Biochemist: The target is a sulfotransferase domain-containing protein from Alphaproteobacteria, and the binder is a 63-residue minibinder.

Target sequence: MAKANLAKRIWRRTTNSIRLASVAARSDAVLVSYPKSGRTWFRFILSTYFARAFGLGLDVDLHSMFTVLPNFDMDPVRGFPAFAFGQFRPKLPLVPVSHLGHQRRLFLNRPVIFMVRDPRDLIVSAYFHATRQKHRFQGDIGQFISDRDHGLPSLVRYLNGWSAGVAARRAHVLSYENLSSNTEHETAKVLSFLGCEINLPELARAVEASRFSSMQEQERSMGLPAHDYDRSDSESLRMRRGQVGGFADYLDVKQIAMIEGTCARELTLAAKKLLASTGLPLAAC

Starting binder: SEKEKWAKQRETLTFLRDVYIAIIKAAEESDDEGREEVKAGAEFRRDYFERKLAELDAKEAAA

Folding the sequences together gives this model.
Amino acid sequence: MAKANLAKRIWRRTTNSIRLASVAARSDAVLVSYPKSGRTWFRFILSTYFARAFGLGLDVDLHSMFTVLPNFDMDPVRGFPAFAFGQFRPKLPLVPVSHLGHQRRLFLNRPVIFMVRDPRDLIVSAYFHATRQKHRFQGDIGQFISDRDHGLPSLVRYLNGWSAGVAARRAHVLSYENLSSNTEHETAKVLSFLGCEINLPELARAVEASRFSSMQEQERSMGLPAHDYDRSDSESLRMRRGQVGGFADYLDVKQIAMIEGTCARELTLAAKKLLASTGLPLAAC
Amino acid sequence: SEKEKWAKQRETLTFLRDVYIAIIKAAEESDDEGREEVKAGAEFRRDYFERKLAELDAKEAAA
Repeated sequence: MAKANLAKRIWRRTTNSIRLASVAARSDAVLVSYPKSGRTWFRFILSTYFARAFGLGLDVDLHSMFTVLPNFDMDPVRGFPAFAFGQFRPKLPLVPVSHLGHQRRLFLNRPVIFMVRDPRDLIVSAYFHATRQKHRFQGDIGQFISDRDHGLPSLVRYLNGWSAGVAARRAHVLSYENLSSNTEHETAKVLSFLGCEINLPELARAVEASRFSSMQEQERSMGLPAHDYDRSDSESLRMRRGQVGGFADYLDVKQIAMIEGTCARELTLAAKKLLASTGLPLAAC
Repeated sequence: SEKEKWAKQRETLTFLRDVYIAIIKAAEESDDEGREEVKAGAEFRRDYFERKLAELDAKEAAA
């Protein structure tokens, strides 16, 4: 009985790995980020731009954006099978979206768009996500920072792993902070990385449609599927604040110093380079 | 034109709805673990695109 269950789990893991590698092989790039790095916002911008620029016939919203940029998984509803616009290929890029750690078997040598965020802001956002949306963590933010599975240690392992993956392939690094300050320009860089001719009027329209307040209002009225949370509580929303530097409202000086110090000591040099445009002050190592 | 825009939107929304109808049928005929979650997610998407088609109908009726 236990051996049969183990064999089924091994078979499922092997089959999923093969399927995900096939998705990577068909992809022009994979959009990769640790959770709460701004992926939803950027995915919305790109999916809206593609829908407009290629005449897909879809007014993208929070519920339909994955049909343009699907999850990097085999979920028939939101993953690669949900990509609805194969008839527009190869001019329309295929860019699945992933939170997975770097694994050469899954991502092969595919180009990567790697999105990063200041760990201080990211950890605060991850804390509210874990406690108020996913209900996966009980404790205060100080306990969360130190948590091996959900906190800073997890982020450090992720960044260290991907820094090697980014160095080994064609990659474009995008910070949430740069996207926030110069959204159209930073998105245009990604479109150039993908080899797209850029339709500037449609890019401007996609950026305007993707303003944080507009997306937050959409979340309040429609919600997100498969999530049970208080949409009237602004601290519970997935699009909670969208601010750069908001961590100072939630972290005391010792907690900030711990995050900065841990990043300085435990990130590899390559991983520190991924964070270069985030504004995180890294002490010389 | 507006009519050409709405016609393209209708074509796309109808296609997407029909894809999820097919996924619902496949999940109902499957014995895979997780079929109920797949079915529920596909039903939500089918209903979502049906609502978008109804919104388009309302726009055309008001024009």

What is the site like?

Structural biologist: It is mostly loops, including the target's L56 to L58, D61, H63, S64, P76 and V77, with helical F66 and T67 alongside. All structures and binding effects here come from calculation, not experiment.

Biochemist: Each trial edits the binder's best version so far, the parent sequence. What about L16E, where a first-helix leucine grazes the target's L58 and A84?

Structural biologist: Predicted binding is greatly reduced, and no reliable pose emerges. A carboxylate probably suits those nonpolar neighbours poorly.

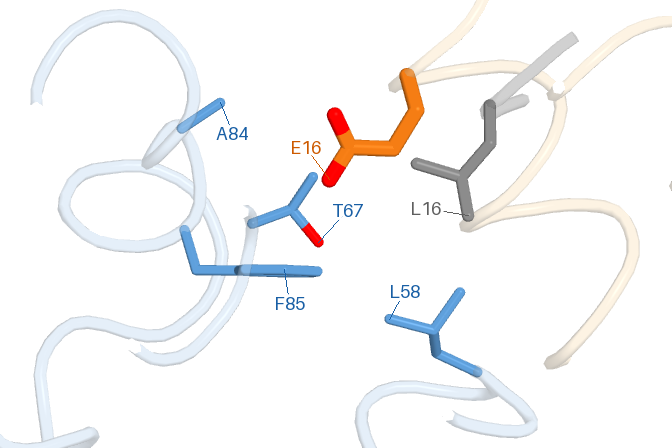
L16E near the target's L58 and A84, with the old side chain gray, the new one orange and target residues blue. Only one of the repeated predictions is pictured each time, with dashes for its possible hydrogen bonds; the text follows the consensus of the predictions, so the two can differ.

Biochemist: Y20, on the same helix, rests on the target's V77 and hydrogen-bonds to its backbone. What does Y20R do?

Structural biologist: It is a far poorer predicted binder, with no dependable placement. Arginine can donate hydrogen bonds, but may be a bad substitute for a ring against valine.

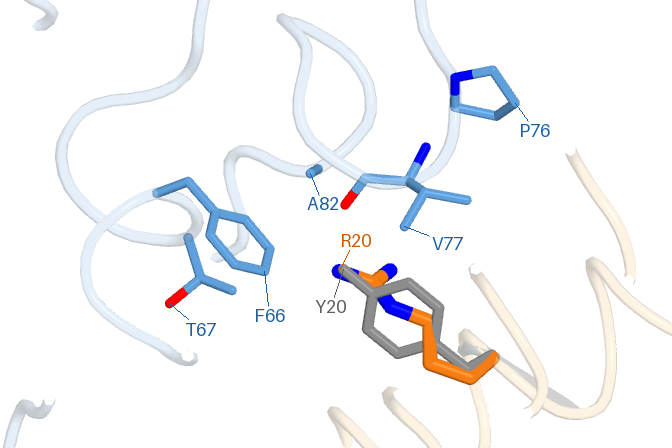
Y20R, overlaid on the parent's pose, near the target's P76 and V77.

Biochemist: Now T12I, R45L and Y48N together. T12 hydrogen-bonds to the target's L56 backbone and touches G57 and F85. On the second helix, R45 meets the target's V77 and P225, near the like-charged R78, while Y48 lies against D61 and H63, hydrogen-bonding to D61.

Structural biologist: The trio is far inferior by the score, and its pose is uncertain. Isoleucine lacks threonine's hydroxyl and asparagine offers little packing surface, but no single edit can be blamed.

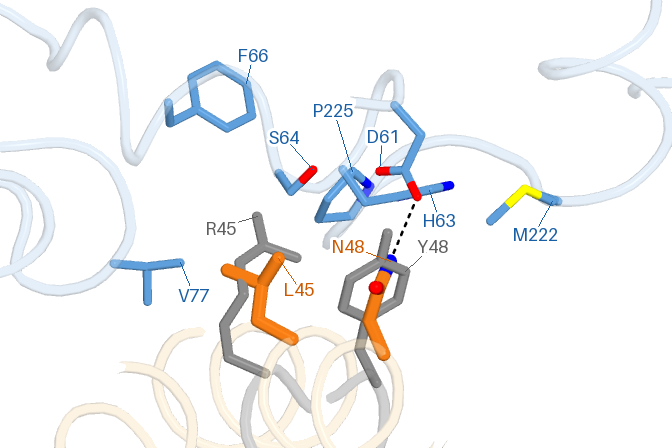
R45L and Y48N near the target's D61, H63, V77 and P225.

Biochemist: And Y48K alone, replacing that ring on the target's D61 and H63?

Structural biologist: It is expected to reduce affinity sharply, and gives no trustworthy pose. Lysine could in principle pair with D61, but nonpolar bulk seems to matter more here.

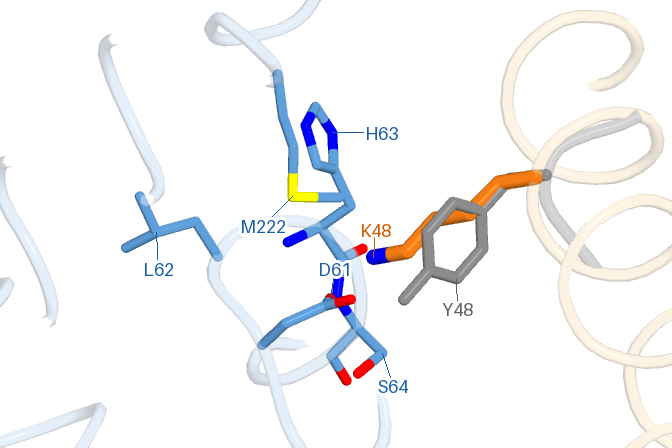
Y48K, overlaid on the parent's pose, beside the target's D61 and H63.

Biochemist: V38, in the second helix, sits against the target's P76. How does V38T fare?

Structural biologist: Predicted binding is improved, so this becomes the parent sequence. Threonine keeps valine's branched shape and still touches P76. Its hydroxyl may suit a partly exposed spot, though the contacts don't explain the gain.

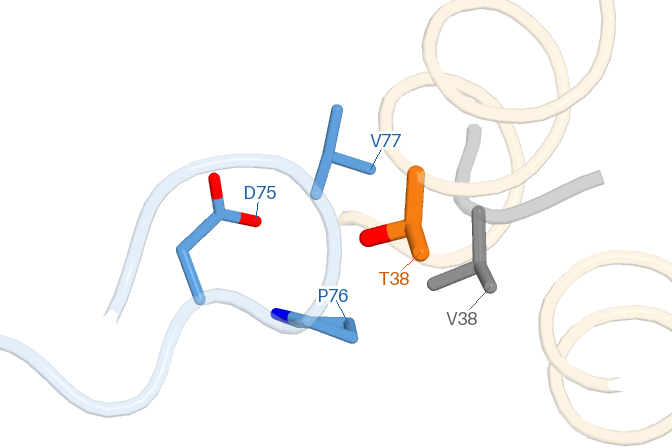
V38T beside the target's P76.

Biochemist: What of G41V, A42E and R45F? G41 and A42 skim the target's V77, while R45 now leans on H63 and hydrogen-bonds to its backbone.

Structural biologist: That variant is predicted to bind much more weakly and cannot be placed reliably. Larger side chains may crowd V77, or the lost hydrogen bond may matter; the effects are inseparable.

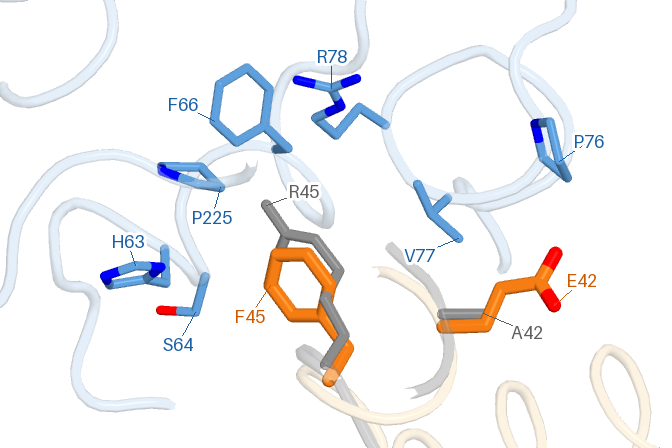
R45F and A42E near the target's H63, V77 and R78.

Biochemist: F15, in the first helix, only brushes the target's A84. What about F15K?

Structural biologist: Predicted binding is essentially unchanged, and the parent sequence stays. The lysine just reaches the target's Q87, suggesting a peripheral position with room for a charge.

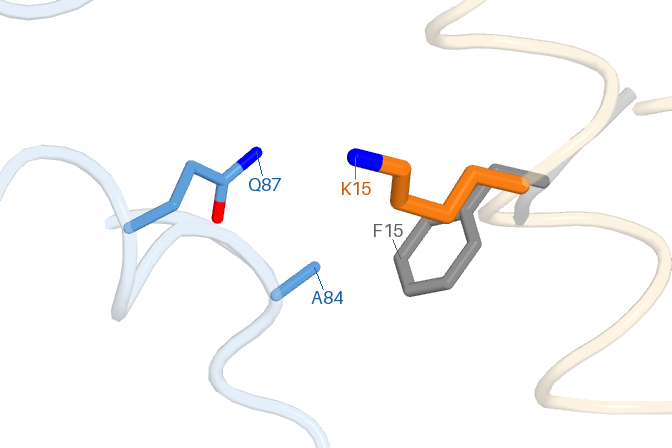
F15K near the target's A84 and Q87.

Biochemist: Then Q9R, Y20H and R45W. Q9, in the first helix, lightly touches the target's G57 and D59; Y20 holds V77, and R45 holds H63.

Structural biologist: The result is about level by the score, so it is not kept. The pose shifts, and the binder's H20 has no stable contact. Its R9 meets the target's D59, and W45 spreads over H63, S64, T67, V77 and A82, hydrogen-bonding to the V77 backbone. The binder's T12, L16 and I23 lose packing, while F44 and Y48 gain contacts. Gains plausibly offset losses.

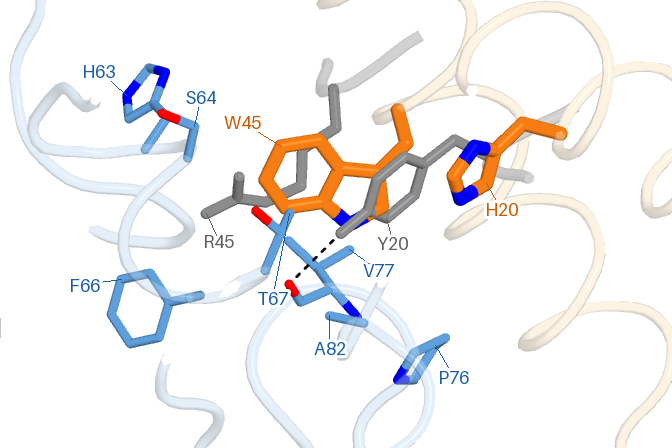
R45W and Y20H near the target's H63, S64, T67, V77 and A82.

Biochemist: And Y20K, in place of the tyrosine anchored on the target's V77?

Structural biologist: It is expected to reduce affinity substantially. Lysine merely grazes the target's P81 and A82. The binder's F44 and R45 pick up V77, but L16, I23 and F44 lose their contacts with the target's T67, P76 and H63, respectively. Tyrosine likely helps seat the first helix, and losing it is tolerated only alongside Q9R and R45W.

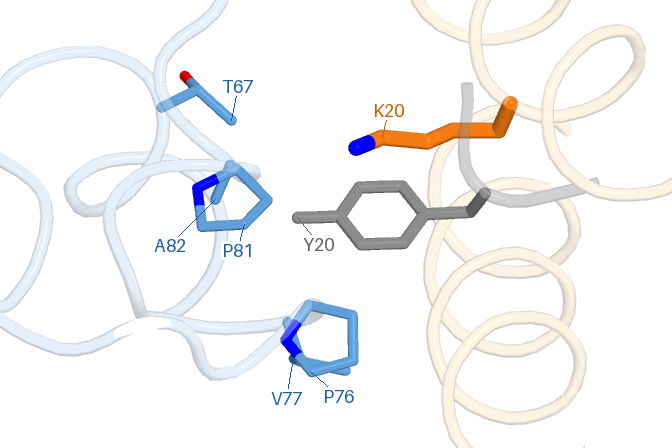
Y20K near the target's V77, P81 and A82.

Biochemist: D32, in the binder's connecting loop, has no lasting contact with the target. What does D32W do?

Structural biologist: It is a much poorer predicted binder. Tryptophan finds no lasting partner either, so contacts offer no explanation. Perhaps the loop's shape depends on aspartate.

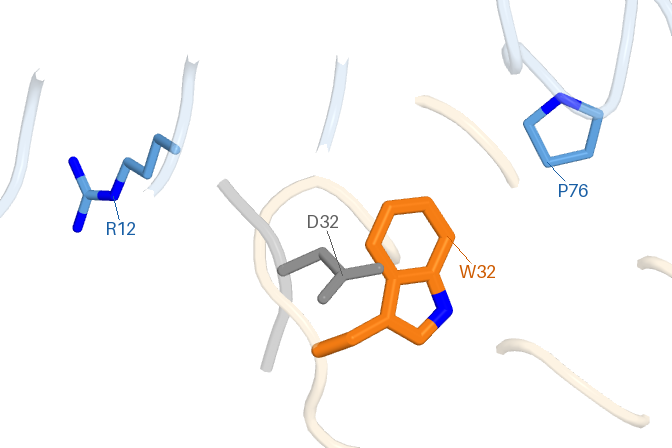
D32W, shown with the target's R12 and P76.

Biochemist: How about L16K, D31E and D32S? L16 now packs against the target's T67, while neither loop aspartate makes a persistent contact.

Structural biologist: Predicted binding is heavily reduced, with no convincing pose. Position 16 may dislike either charge, as L16E would suggest, but the loop edits could also contribute.

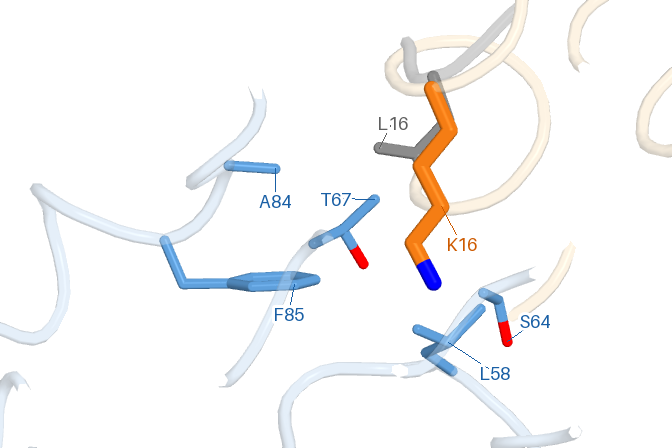
L16K, overlaid on the parent's pose, near the target's L58 and T67.

Biochemist: And Q9D, where glutamine sits at the edge of the target's G57 and D59?

Structural biologist: That is far inferior by the score. The new aspartate lies close to the target's D59, and the pose moves. Repulsion is the likely cause, despite a new salt bridge from the binder's K5 to D59.

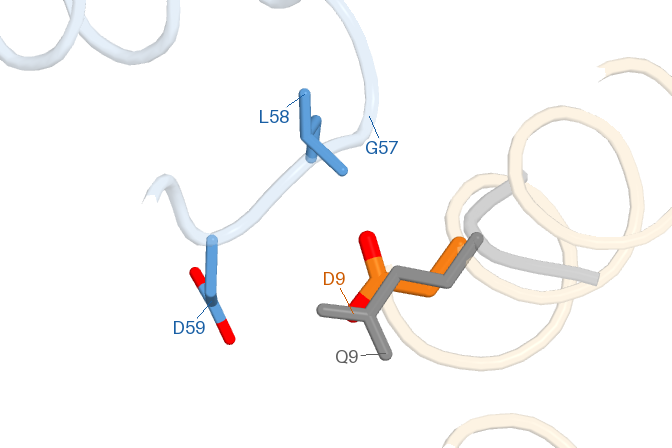
Q9D beside the target's G57 and D59.

Biochemist: What about Y48L, replacing the tyrosine that covers the target's D61 and H63 and hydrogen-bonds to D61?

Structural biologist: It is expected to enhance affinity and becomes the parent sequence. Leucine packs against both residues without the hydrogen bond, although the binder's R45 stops packing on H63. Given the lysine result, hydrophobic packing appears to be the requirement; why leucine beats tyrosine here is unclear.

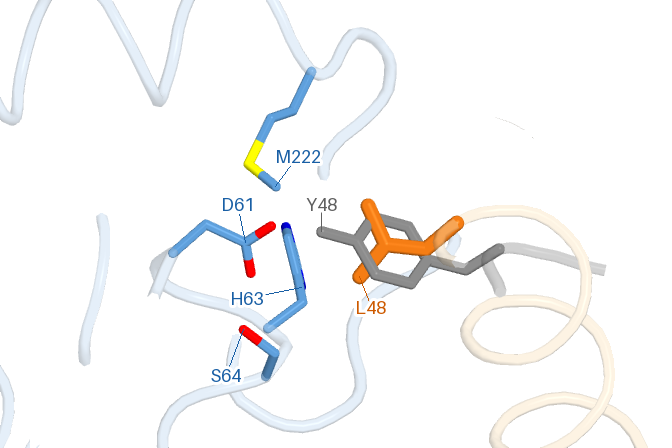
Y48L against the target's D61 and H63.

Biochemist: Now E2Q, R45M and L48Y. E2, at the first helix's start, has no regular contact. R45 hydrogen-bonds to the target's H63 backbone and touches V77, close to R78; L48 rests on D61 and H63.

Structural biologist: This is predicted to bind more tightly and is carried forward. The binder's Q2 stays clear of the target, M45 packs against the target's F66, and Y48 regains the D61 hydrogen bond while covering D61, H63 and S64. Methionine may help by trading repulsion from R78 for nonpolar contact, but its share is not isolated.

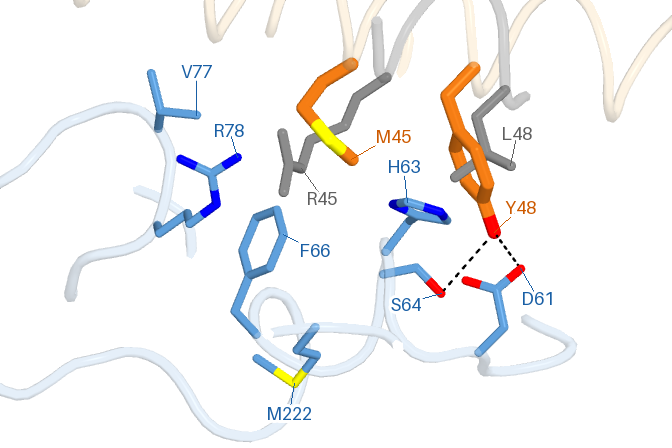
L48Y and R45M near the target's D61, H63, S64, F66 and R78.

Biochemist: Which design comes out best overall?

Structural biologist: That one, carrying E2Q, V38T and R45M relative to the start. It is a far better predicted binder, with a confidently modelled interface.

Final binder: SQKEKWAKQRETLTFLRDVYIAIIKAAEESDDEGREETKAGAEFMRDYFERKLAELDAKEAAA

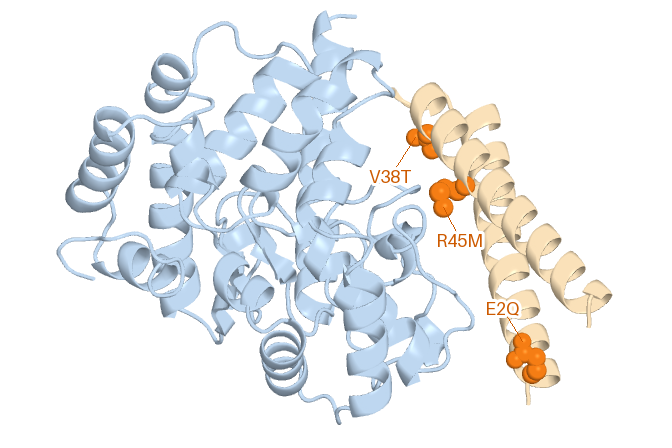
The final complex, with the target pale blue, the binder pale orange and side chains differing from the start as orange spheres.

Biochemist: So what does this target want?

Structural biologist: On the binder's first helix, the predictions favor threonine at 12 for the target's L56 backbone, leucine at 16 against L58 and T67, tyrosine at 20 on V77, and isoleucine at 23 on P76.

On the second, they favor threonine at 38, tyrosine or leucine at 48 over the target's D61 and H63, and, in combination with that tyrosine, methionine at 45 against F66. The binder's F44, F49 and K52, never varied, add packing on the target's H63 and S64 and a salt bridge to D61.

They disfavor charges at binder positions 16, 20 and 48, an acid at 9 beside the target's D59, and tryptophan at 32.